Substitutions in a minibinder for a USP8 dimerisation domain-containing protein from Steinernema

The target is a USP8 dimerisation domain-containing protein from the nematode Steinernema, and the binder is a 72-residue helical minibinder.

Target sequence: MNSDVLIVLNPKVRFEQLVAKSTVNVQLHPSMPLMRLIDALCLMKRLYEEYFEARNLEYAYMYGMRILSVSKAVVSRQDYCSSMTHIIENKILSKEFYAQMEQIRDAINHTYAKEAELLSKNMQERREQLLSATVSPESEHA

Starting binder sequence: MLLKFFDSLSPDQKESGIYIVFYELKSGNVSKEAKEIFKKFIKALESKGPNAEEERKKLIEELKEVIKKSEQ

A model of the two together, with the target as the first chain:
């Protein structure tokens, strides 16, 4: 049994790996203009919504987590002013965004659980077929 | 979808959108090409005058080609 199969059989581990891929250290170079970064967050949210509408929930989740990371870095900038708080808190990181991210997370975990169940069932059926077809059990290996 | 999204942006929007692309390439499968383009883009941001703007536009097109290769 290879490592990819073992991960699919374990939805919790599979989701933890998605979270790890989605959580990247964001370093904003001081020369990046703040207004360009705010525009980038708005564009990033449009892309996130396009992935969601396309039912690409893993990429939607990855971009949503990226929006969170970049927003945190933006608000930590020395040149960030409190008047920009409305854009970040109302347009980017709205209550609706957080609720949608939770819905995406739940949908991904549901899908991973269903795929683990299906794979487990298929592996059991194959094992039963092998046992019924042979007098001597054959070794299984990854 | 990333390439189509990026291509849909106006030239001015691409100046902001490039940060999405650099971050995506860096966070996903970080390539030496993406790193070098990013370094050159930051250097061009620190420069002044029309050569810096032309360099940034060139680098945006180079990054587009990197995205195209990664999606094939």
């Amino acid at each position: 049994m290879n490592s990819d199969v073992l991960i699919v059989l374990n939805p919790k581990v599979r989701f933890e790996q998605l979270v790890a891929k989605s959580t990247v250290n964001v370093q904003l170079h001081p020369s990046m203009p703040l207004m360009r970064l705010i525009d980038a967050l708005c564009l990033m949210k449009r892309l996130y919504e396009e992935y969601f509408e396309a039912r690409n929930l893993e990429y939607a989740y990855m971009y949503g987590m990226r929006i969170l990371s970049v927003s945190k870095a933006v608000v930590s900038r020395q040149d960030y002013c409190s008047s920009m708080t409305h854009i970040i808190e109302n347009k980017i990181l709205s209550k609706e965004f957080y609720a949608q991210m939770e819905q995406i997370r739940d949908a991904i975990n549901h899908t991973y659980a269903k795929e683990a169940e299906l794979l487990s069932k298929n592996m059991q059926e194959r094992r039963e077929q092998l046992l019924s077809a042979t007098v001597s059990p054959e070794s299984e290996h990854a | 979808m990333l390439l189509k999204f990026f291509d849909s942006l106006s030239p001015d929007q691409k100046e902001s959108g490039i940060y999405i692309v650099f971050y995506e390439l860096k966070s996903g499968n970080v390539s030496k090409e993406a790193k070098e383009i990013f370094k050159k883009f930051i250097k061009a941001l620190e420069s002044k005058g029309p050569n810096a703007e032309e360099e940034r536009k060139k680098l945006i097109e180079e990054l587009k080609e990197v995205i195209k290769k990664s999606e094939q």

The binder sits on a surface built from two kinds of target segment. One is a loop stretch running from Val24 to Pro33; the other is a set of helical residues that includes Arg36, Leu37, Asp39, Leu43, Met44, Leu47, Glu50, Tyr63, Arg66 and Val70. The surface is mixed: nonpolar side chains such as Leu37, Leu43 and Met44 lie among the positive charges of Arg36, Arg46 and Arg66.

Most of the starting binder's contacts come from its second helix. There Asp12 forms a salt bridge with target Arg36, Ser16 hydrogen-bonds to the same arginine, Tyr19 and Ile20 cover nonpolar residues, and Glu24 pairs with Arg66. Phe5 in the first helix rests against Leu43 and Leu47, while the third helix reaches the loop around Met32. Structures and outcomes alike are computed, not measured. Each candidate below is compared with the running best, which at first is the starting binder.

The first candidate carries E15A and Y23F, both in the second helix. It ranks lower than the running best, which stays unchanged. Glu15 had lain against target Arg36, and Ala15 hardly reaches it. Residue 23 moves from Val26 to a nonpolar group, Leu28, Met44 and Val70. Ser16 gains a hydrogen bond to Asp39, while Glu24 loses its packing against Tyr63 and Leu45 its packing against Ser31. A possible reason for the decline is the loss of a negative side chain beside Arg36, though the pair does not separate the two effects.

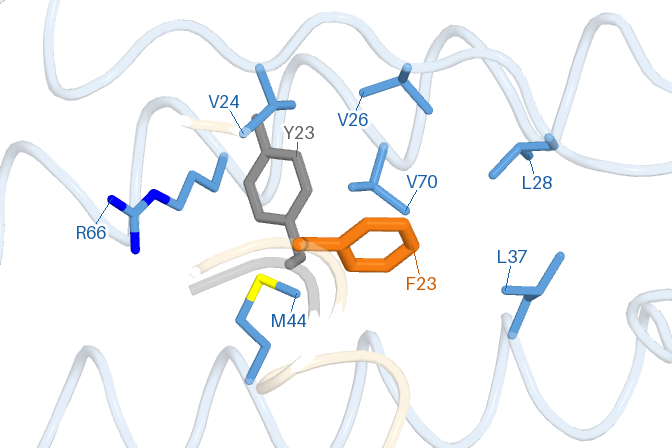
Close-up of Y23F, with the old side chain gray, the new one orange and target residues including Val26, Leu28, Met44 and Val70 blue. Only one of the repeated predictions is pictured each time, with dashes for its possible hydrogen bonds; some don't hold up in repeat predictions, and the text doesn't count them.

The next candidate combines E15M and Y19L, again in the second helix. Together they are predicted to weaken binding, and the running best is kept. Met15, like alanine before it, has little contact with Arg36. Tyr19 had covered Met32 and Leu37; Leu19 touches Ala40 instead. Ser16 also loses its packing on Arg36, and Leu45 its packing on Ser31. Leucine is smaller than tyrosine and has no ring, which may be why the contacts with Met32 and Leu37 are not kept.

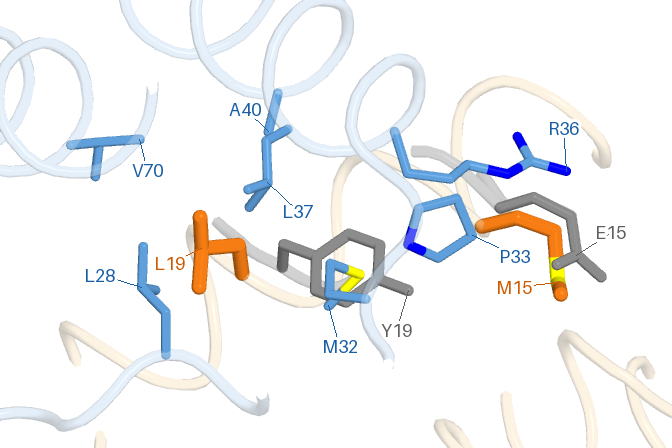
Close-up of Y19L and E15M near target residues Met32, Arg36, Leu37 and Ala40.

Two more second-helix positions change in the candidate with G17Y and S27I. Predicted affinity decreases by a large margin, so the running best stands. Gly17 had only marginal contact with target Leu43, and Ser27 had hydrogen-bonded to Arg66. The new complex is not predicted with confidence, so its contacts cannot be read. Both replacements are much bulkier than the originals, and crowding against the target is a plausible but unproven cause.

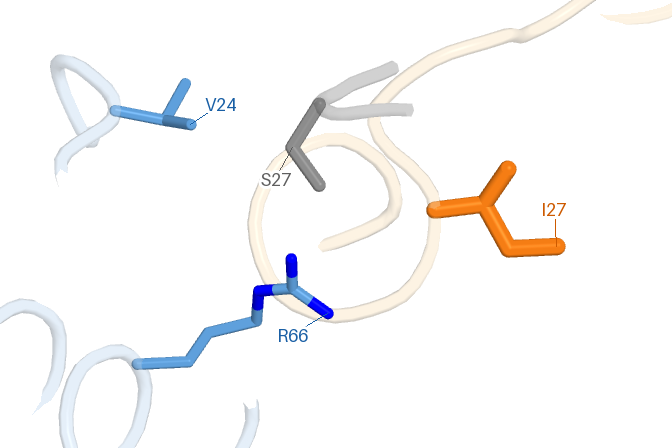
Close-up of S27I laid onto the earlier design's pose, with target residues Val24 and Arg66.

Y23F now returns, this time with S27A. The candidate ranks higher and becomes the running best. Phe23 again lies against Leu28, Met44 and Val70, where Tyr23 had touched Val26. Ala27 gives up serine's hydrogen bond to Arg66 and sits only loosely near Lys21, Val24 and Arg66. Elsewhere, Tyr19 gains contact with Arg36 and Phe22 with Met32, while Glu24 loses its packing on Tyr63. Phenylalanine lacks tyrosine's polar hydroxyl, which may suit this nonpolar group better, but the gain belongs to the pair.

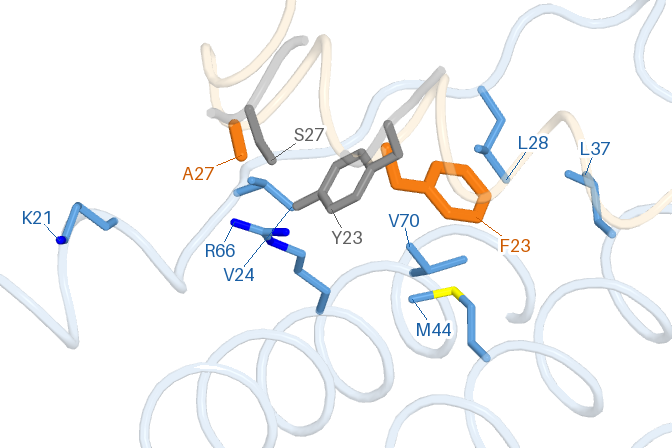
Close-up of Y23F and S27A with target residues including Val24, Leu28, Met44, Arg66 and Val70.

The following candidate has K32E in the third helix and S70A in the fourth. It ranks level with the running best and is not carried forward. Neither position has a steady contact with the target before or after the change. Reversing a charge at one site and removing a hydroxyl at the other therefore leaves the modelled interface essentially alone, in keeping with the flat result.

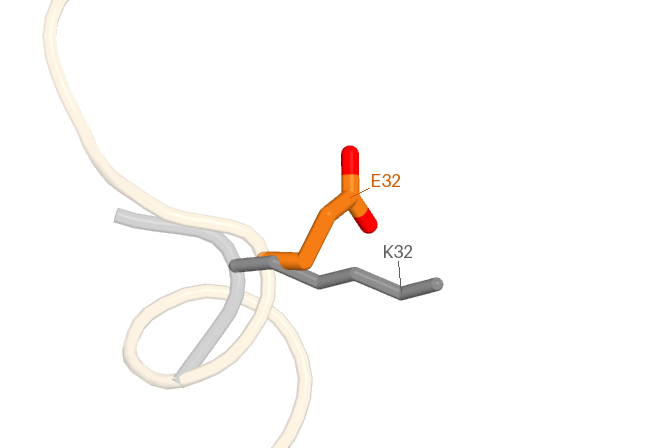
Close-up of K32E, with no target residue near enough to be drawn.

S16F and F23K come next, both on the second helix. The pair is predicted to impair binding severely, and the running best remains in place. Ser16 had hydrogen-bonded to Arg36 and lain against Arg36 and Asp39, while Phe23 had covered Leu28, Met44 and Val70. No reliable complex is predicted for the variant, so its new contacts are unknown. Lysine would bring a positive charge to a nonpolar patch, and phenylalanine cannot replace serine's hydrogen bond; either could contribute.

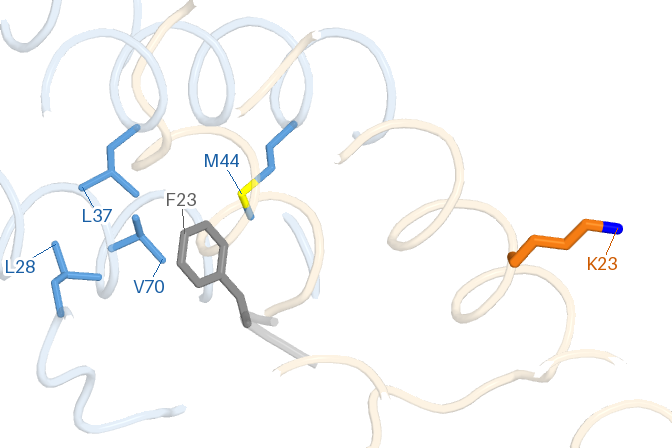
Close-up of F23K laid onto the earlier design's pose, with target residues Leu28, Leu37, Met44 and Val70.

Another candidate pairs M1F, in the loop at the start of the chain, with E15Q. It ranks lower, leaving the running best as it was. Phe1 keeps methionine's contacts with Leu47, Glu50 and Tyr51, and Gln15 still lies against Arg36. The list of contacts therefore does not explain the drop. One difference it does not capture is charge: glutamine is neutral, so the negative charge near Arg36 is gone, as it was with alanine and methionine.

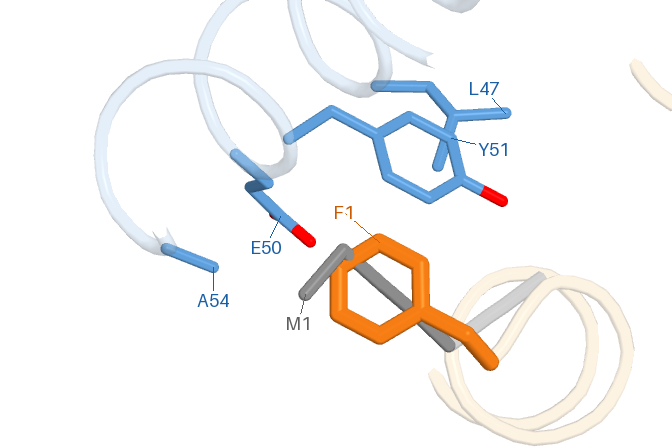
Close-up of M1F with target residues Leu47, Glu50, Tyr51 and Ala54.

M1F appears again, now with D12H and E24L. Predicted affinity falls sharply, and the running best does not change. Asp12 had held Arg36 through a salt bridge and a hydrogen bond from its own backbone; Glu24 had hydrogen-bonded to Tyr63 and formed a salt bridge with Arg66. The new complex has no dependable pose. Even so, neither histidine nor leucine offers the negative charge that those two arginines had faced, which is a likely contributor.

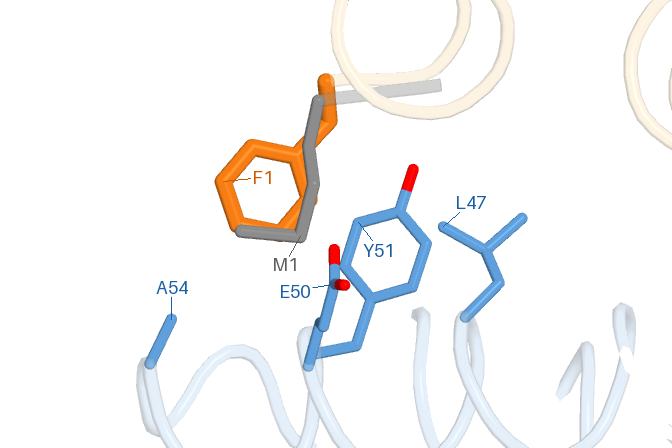
Close-up of M1F beside target residues Leu47, Glu50, Tyr51 and Ala54.

The next pair is Q13L and E24D, both in the second helix. It ranks far lower, so the running best is retained. Asp24 still hydrogen-bonds to Tyr63 and still pairs with Arg66. Residue 13 has only marginal contact either way, near Leu43 and Arg46 as glutamine and near Asp39 and Leu43 as leucine. These contacts do not account for so large a loss, and the pair does not show which substitution is responsible.

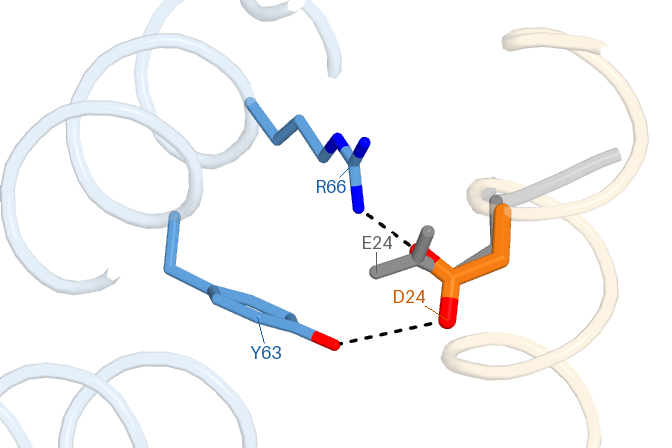
Close-up of E24D with target residues Tyr63 and Arg66.

Y19H in the second helix is joined by L45R in the third. Binding is predicted to be much weaker, and the running best holds. Tyr19 had touched Met32, Arg36 and Leu37; His19 keeps only Met32. Leu45 had lain against Ser31 and Pro33, whereas Arg45 ends up close to target Arg36. Ser16 also loses its packing on Arg36, and Ile42 its contact with His29. Repulsion between two positive side chains is a reasonable suspect, alongside the thinner contacts at position 19.

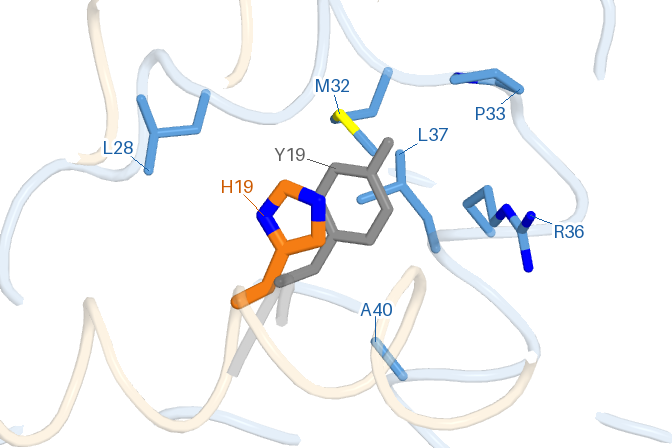
Close-up of Y19H with target residues including Met32, Arg36 and Leu37.

Three substitutions arrive together in the next candidate: K26Q near the end of the second helix, S31L in the loop after it, and K32E at the start of the third helix. This one is predicted to improve binding and becomes the running best. Lys26 had only grazed Val24 and Gln27; the side chain of Gln26 now hydrogen-bonds to the backbone of Gln27, and Phe23 adds contact with Val26. Residues 31 and 32 have no steady contact with the target. The new hydrogen bond may help, but S31L could also matter in ways the contacts do not show.

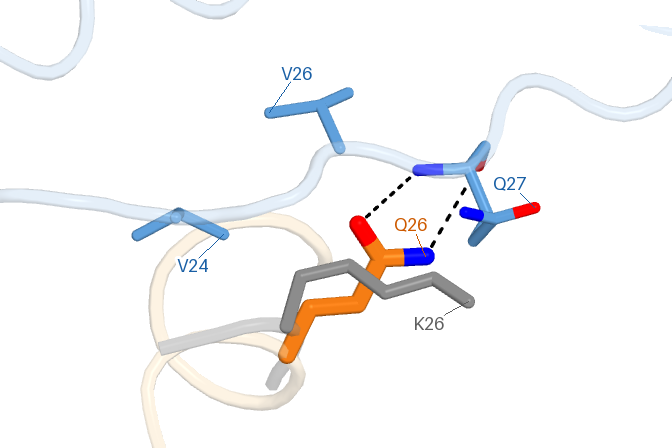
Close-up of K26Q with target residues Val24, Val26 and Gln27.

K64E and S70A, both in the fourth helix, make up the next candidate. Its rank is practically unchanged, and the running best is kept. Neither residue touches the target steadily in either version. As with the earlier pair that included S70A, changes this far from the interface give the model little to respond to.

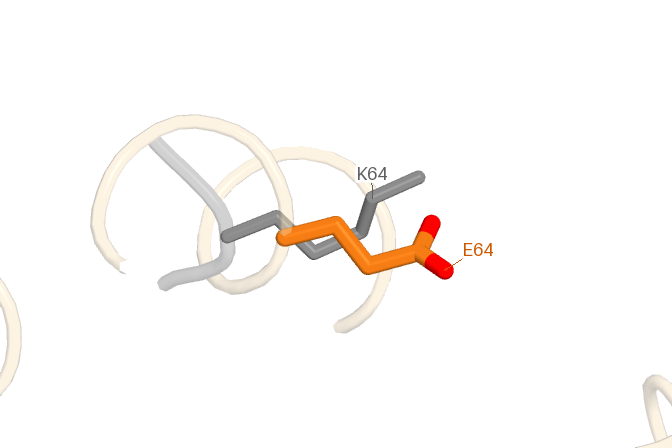
Close-up of K64E, with no target residue near enough to be drawn.

F5Y in the first helix is combined with Y19W in the second. The candidate ranks higher and replaces the running best. The side chain of Tyr5 hydrogen-bonds to the backbone of Leu43 while still covering Leu43, Leu47 and Glu50, though it gives up Arg46. Trp19 keeps Met32 and Leu37 but loses Arg36. In the third helix, Ile42 lets go of Met32 and Leu45 of Ser31. The added hydrogen bond, made without losing the aromatic ring, is one likely source of the gain; the share due to Trp19 is not isolated.

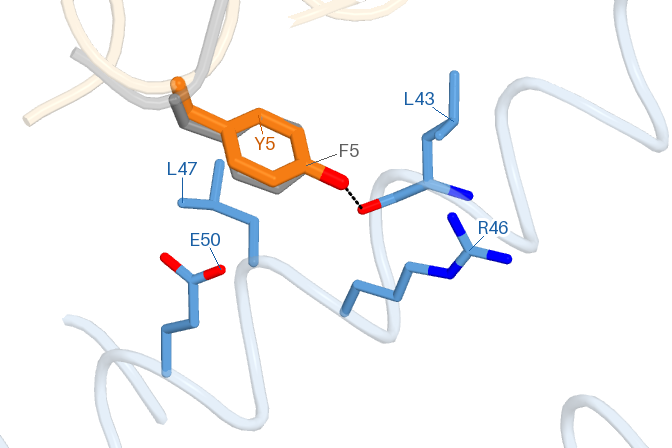
Close-up of F5Y with target residues Leu43, Arg46, Leu47 and Glu50.

Positions 5 and 26 are both revisited by Y5L and Q26R. Predicted affinity decreases greatly, and the running best stays. Leu5 keeps contact with Leu47 but loses Glu50, Leu43 and the hydrogen bond to the Leu43 backbone. Arg26 loses the hydrogen bond to the Gln27 backbone and only skims Asn25. Nearby, Phe23 parts from Val26 and Ala27 from Val24. Leucine has neither a hydroxyl nor a ring, so it cannot do what tyrosine did at position 5, and this probably accounts for part of the loss.

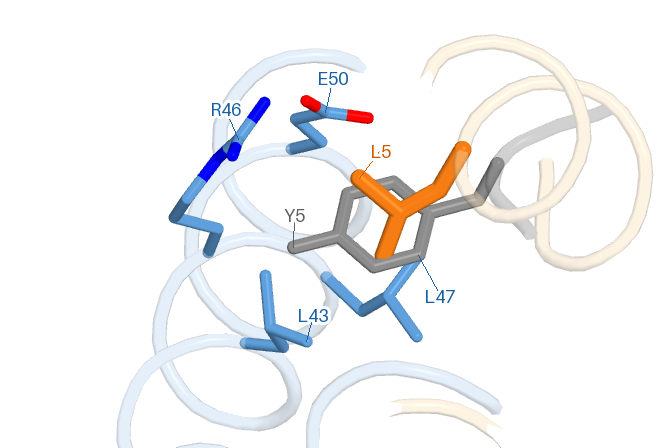
Close-up of Y5L with target residues Leu43, Arg46, Leu47 and Glu50.

I20M and F23L alter two nonpolar positions in the second helix. The result is predicted to be much poorer binding, and the running best is unchanged. Met20 keeps Leu43 and Met44 and adds Ala40, but Leu23 retains only Met44 and Val70, losing Val26 and Leu28. Trp19 gains Pro33 and Arg36, and Glu24 gains Met44. Against that, Asp12 loses both its salt bridge and its backbone hydrogen bond to Arg36, and Ser16 loses its hydrogen bond there. The smaller, ringless side chain at position 23 may explain the contacts lost around it.

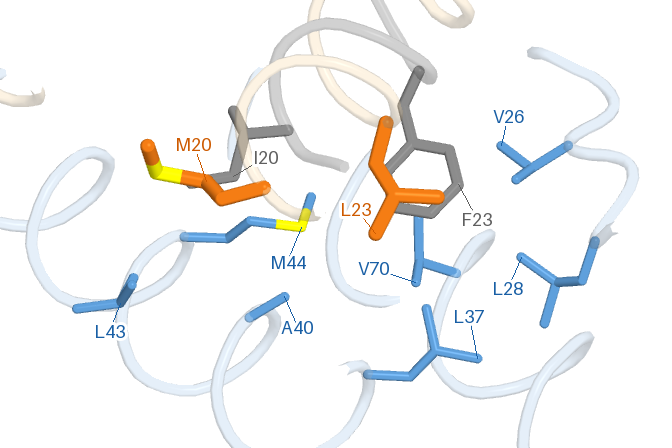
Close-up of F23L and I20M with target residues including Val26, Leu28, Leu43, Met44 and Val70.

Position 20 changes again in the candidate with I20F and Q26N. It ranks far below the running best, which is retained. Phe20 still meets Met44 but exchanges Leu43 for Leu47 and Tyr63. Asn26 continues to hydrogen-bond through its side chain, now to the backbone of Asn25 instead of Gln27. Tyr5 loses Glu50, and Phe23 loses Met44. The larger ring at position 20 may disturb its neighbours, though the contacts alone do not settle how much each substitution costs.

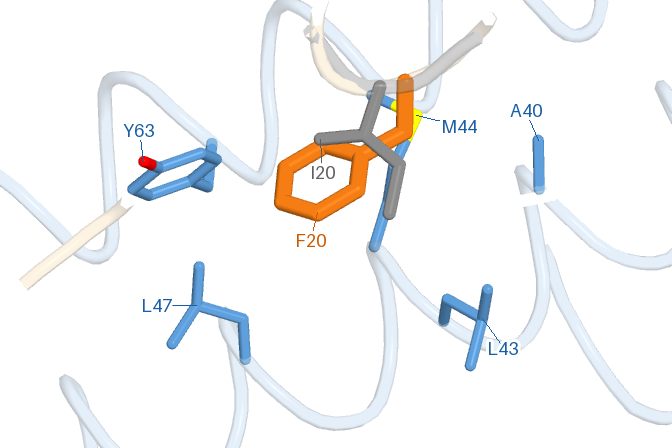
Close-up of I20F with target residues Leu43, Met44, Leu47 and Tyr63.

F23W and I42L, in the second and third helices, are tried together. Binding is predicted to be strongly impaired, so neither substitution is carried forward. Trp23 keeps Met44 and Val70 and picks up Leu37, but loses Val26 and Leu28. Leu42 still touches His29, as isoleucine did. Trp19 loses Leu37, Phe22 loses Met32, and Gln26 shifts its hydrogen bond from the backbone of Gln27 to that of Asn25. Tryptophan is larger than phenylalanine, and the displaced contacts suggest that it does not fit as well here.

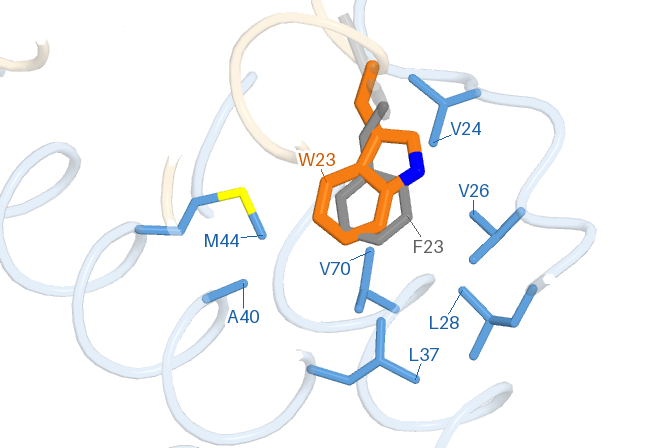
Close-up of F23W with target residues including Val26, Leu28, Leu37, Met44 and Val70.

The overall best is therefore the candidate that introduced F5Y and Y19W. Relative to the starting binder it carries F5Y, Y19W, Y23F, K26Q, S27A, S31L and K32E, and it ranks far higher, with a confidently predicted interface.

Final binder sequence: MLLKYFDSLSPDQKESGIWIVFFELQAGNVLEEAKEIFKKFIKALESKGPNAEEERKKLIEELKEVIKKSEQ

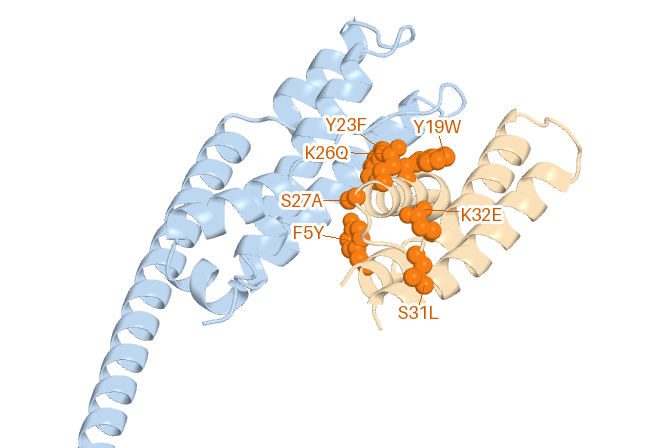
The whole final complex, with the target pale blue, the binder pale orange and the side chains that differ from the start shown as orange spheres.

What this target wants from a binder, as far as the predictions go, is a second helix that alternates nonpolar and negative side chains, supported by the first helix. Position 23 gives the most consistent lesson. The predictions favor phenylalanine against Val26, Leu28, Met44 and Val70; lysine, leucine and tryptophan each appear in much poorer candidates, always with a partner substitution. Position 19 favors a large aromatic over Met32 and Leu37, with tryptophan in the best design and leucine and histidine in weaker ones. Position 20 is best left as isoleucine, since both methionine and phenylalanine came with large losses. Position 5 favors tyrosine, which pairs a ring with a hydrogen bond to the Leu43 backbone.

The target's arginines call for negative partners: Asp12 and Glu15 near Arg36, and Glu24 at Arg66. Every replacement tried at these positions accompanied a decline, although none was tested alone. Ser16 adds polar contacts with Arg36 and Asp39 and is probably best kept small. At position 26 glutamine is favored over lysine, arginine and asparagine, with the same caution about partners, and alanine is well tolerated at position 27.

The things to avoid are a positive charge facing Arg36 or the nonpolar patch, and extra bulk where the helix lies close to the target. Positions 32, 64 and 70, which do not touch the target, offer little to gain through direct contact.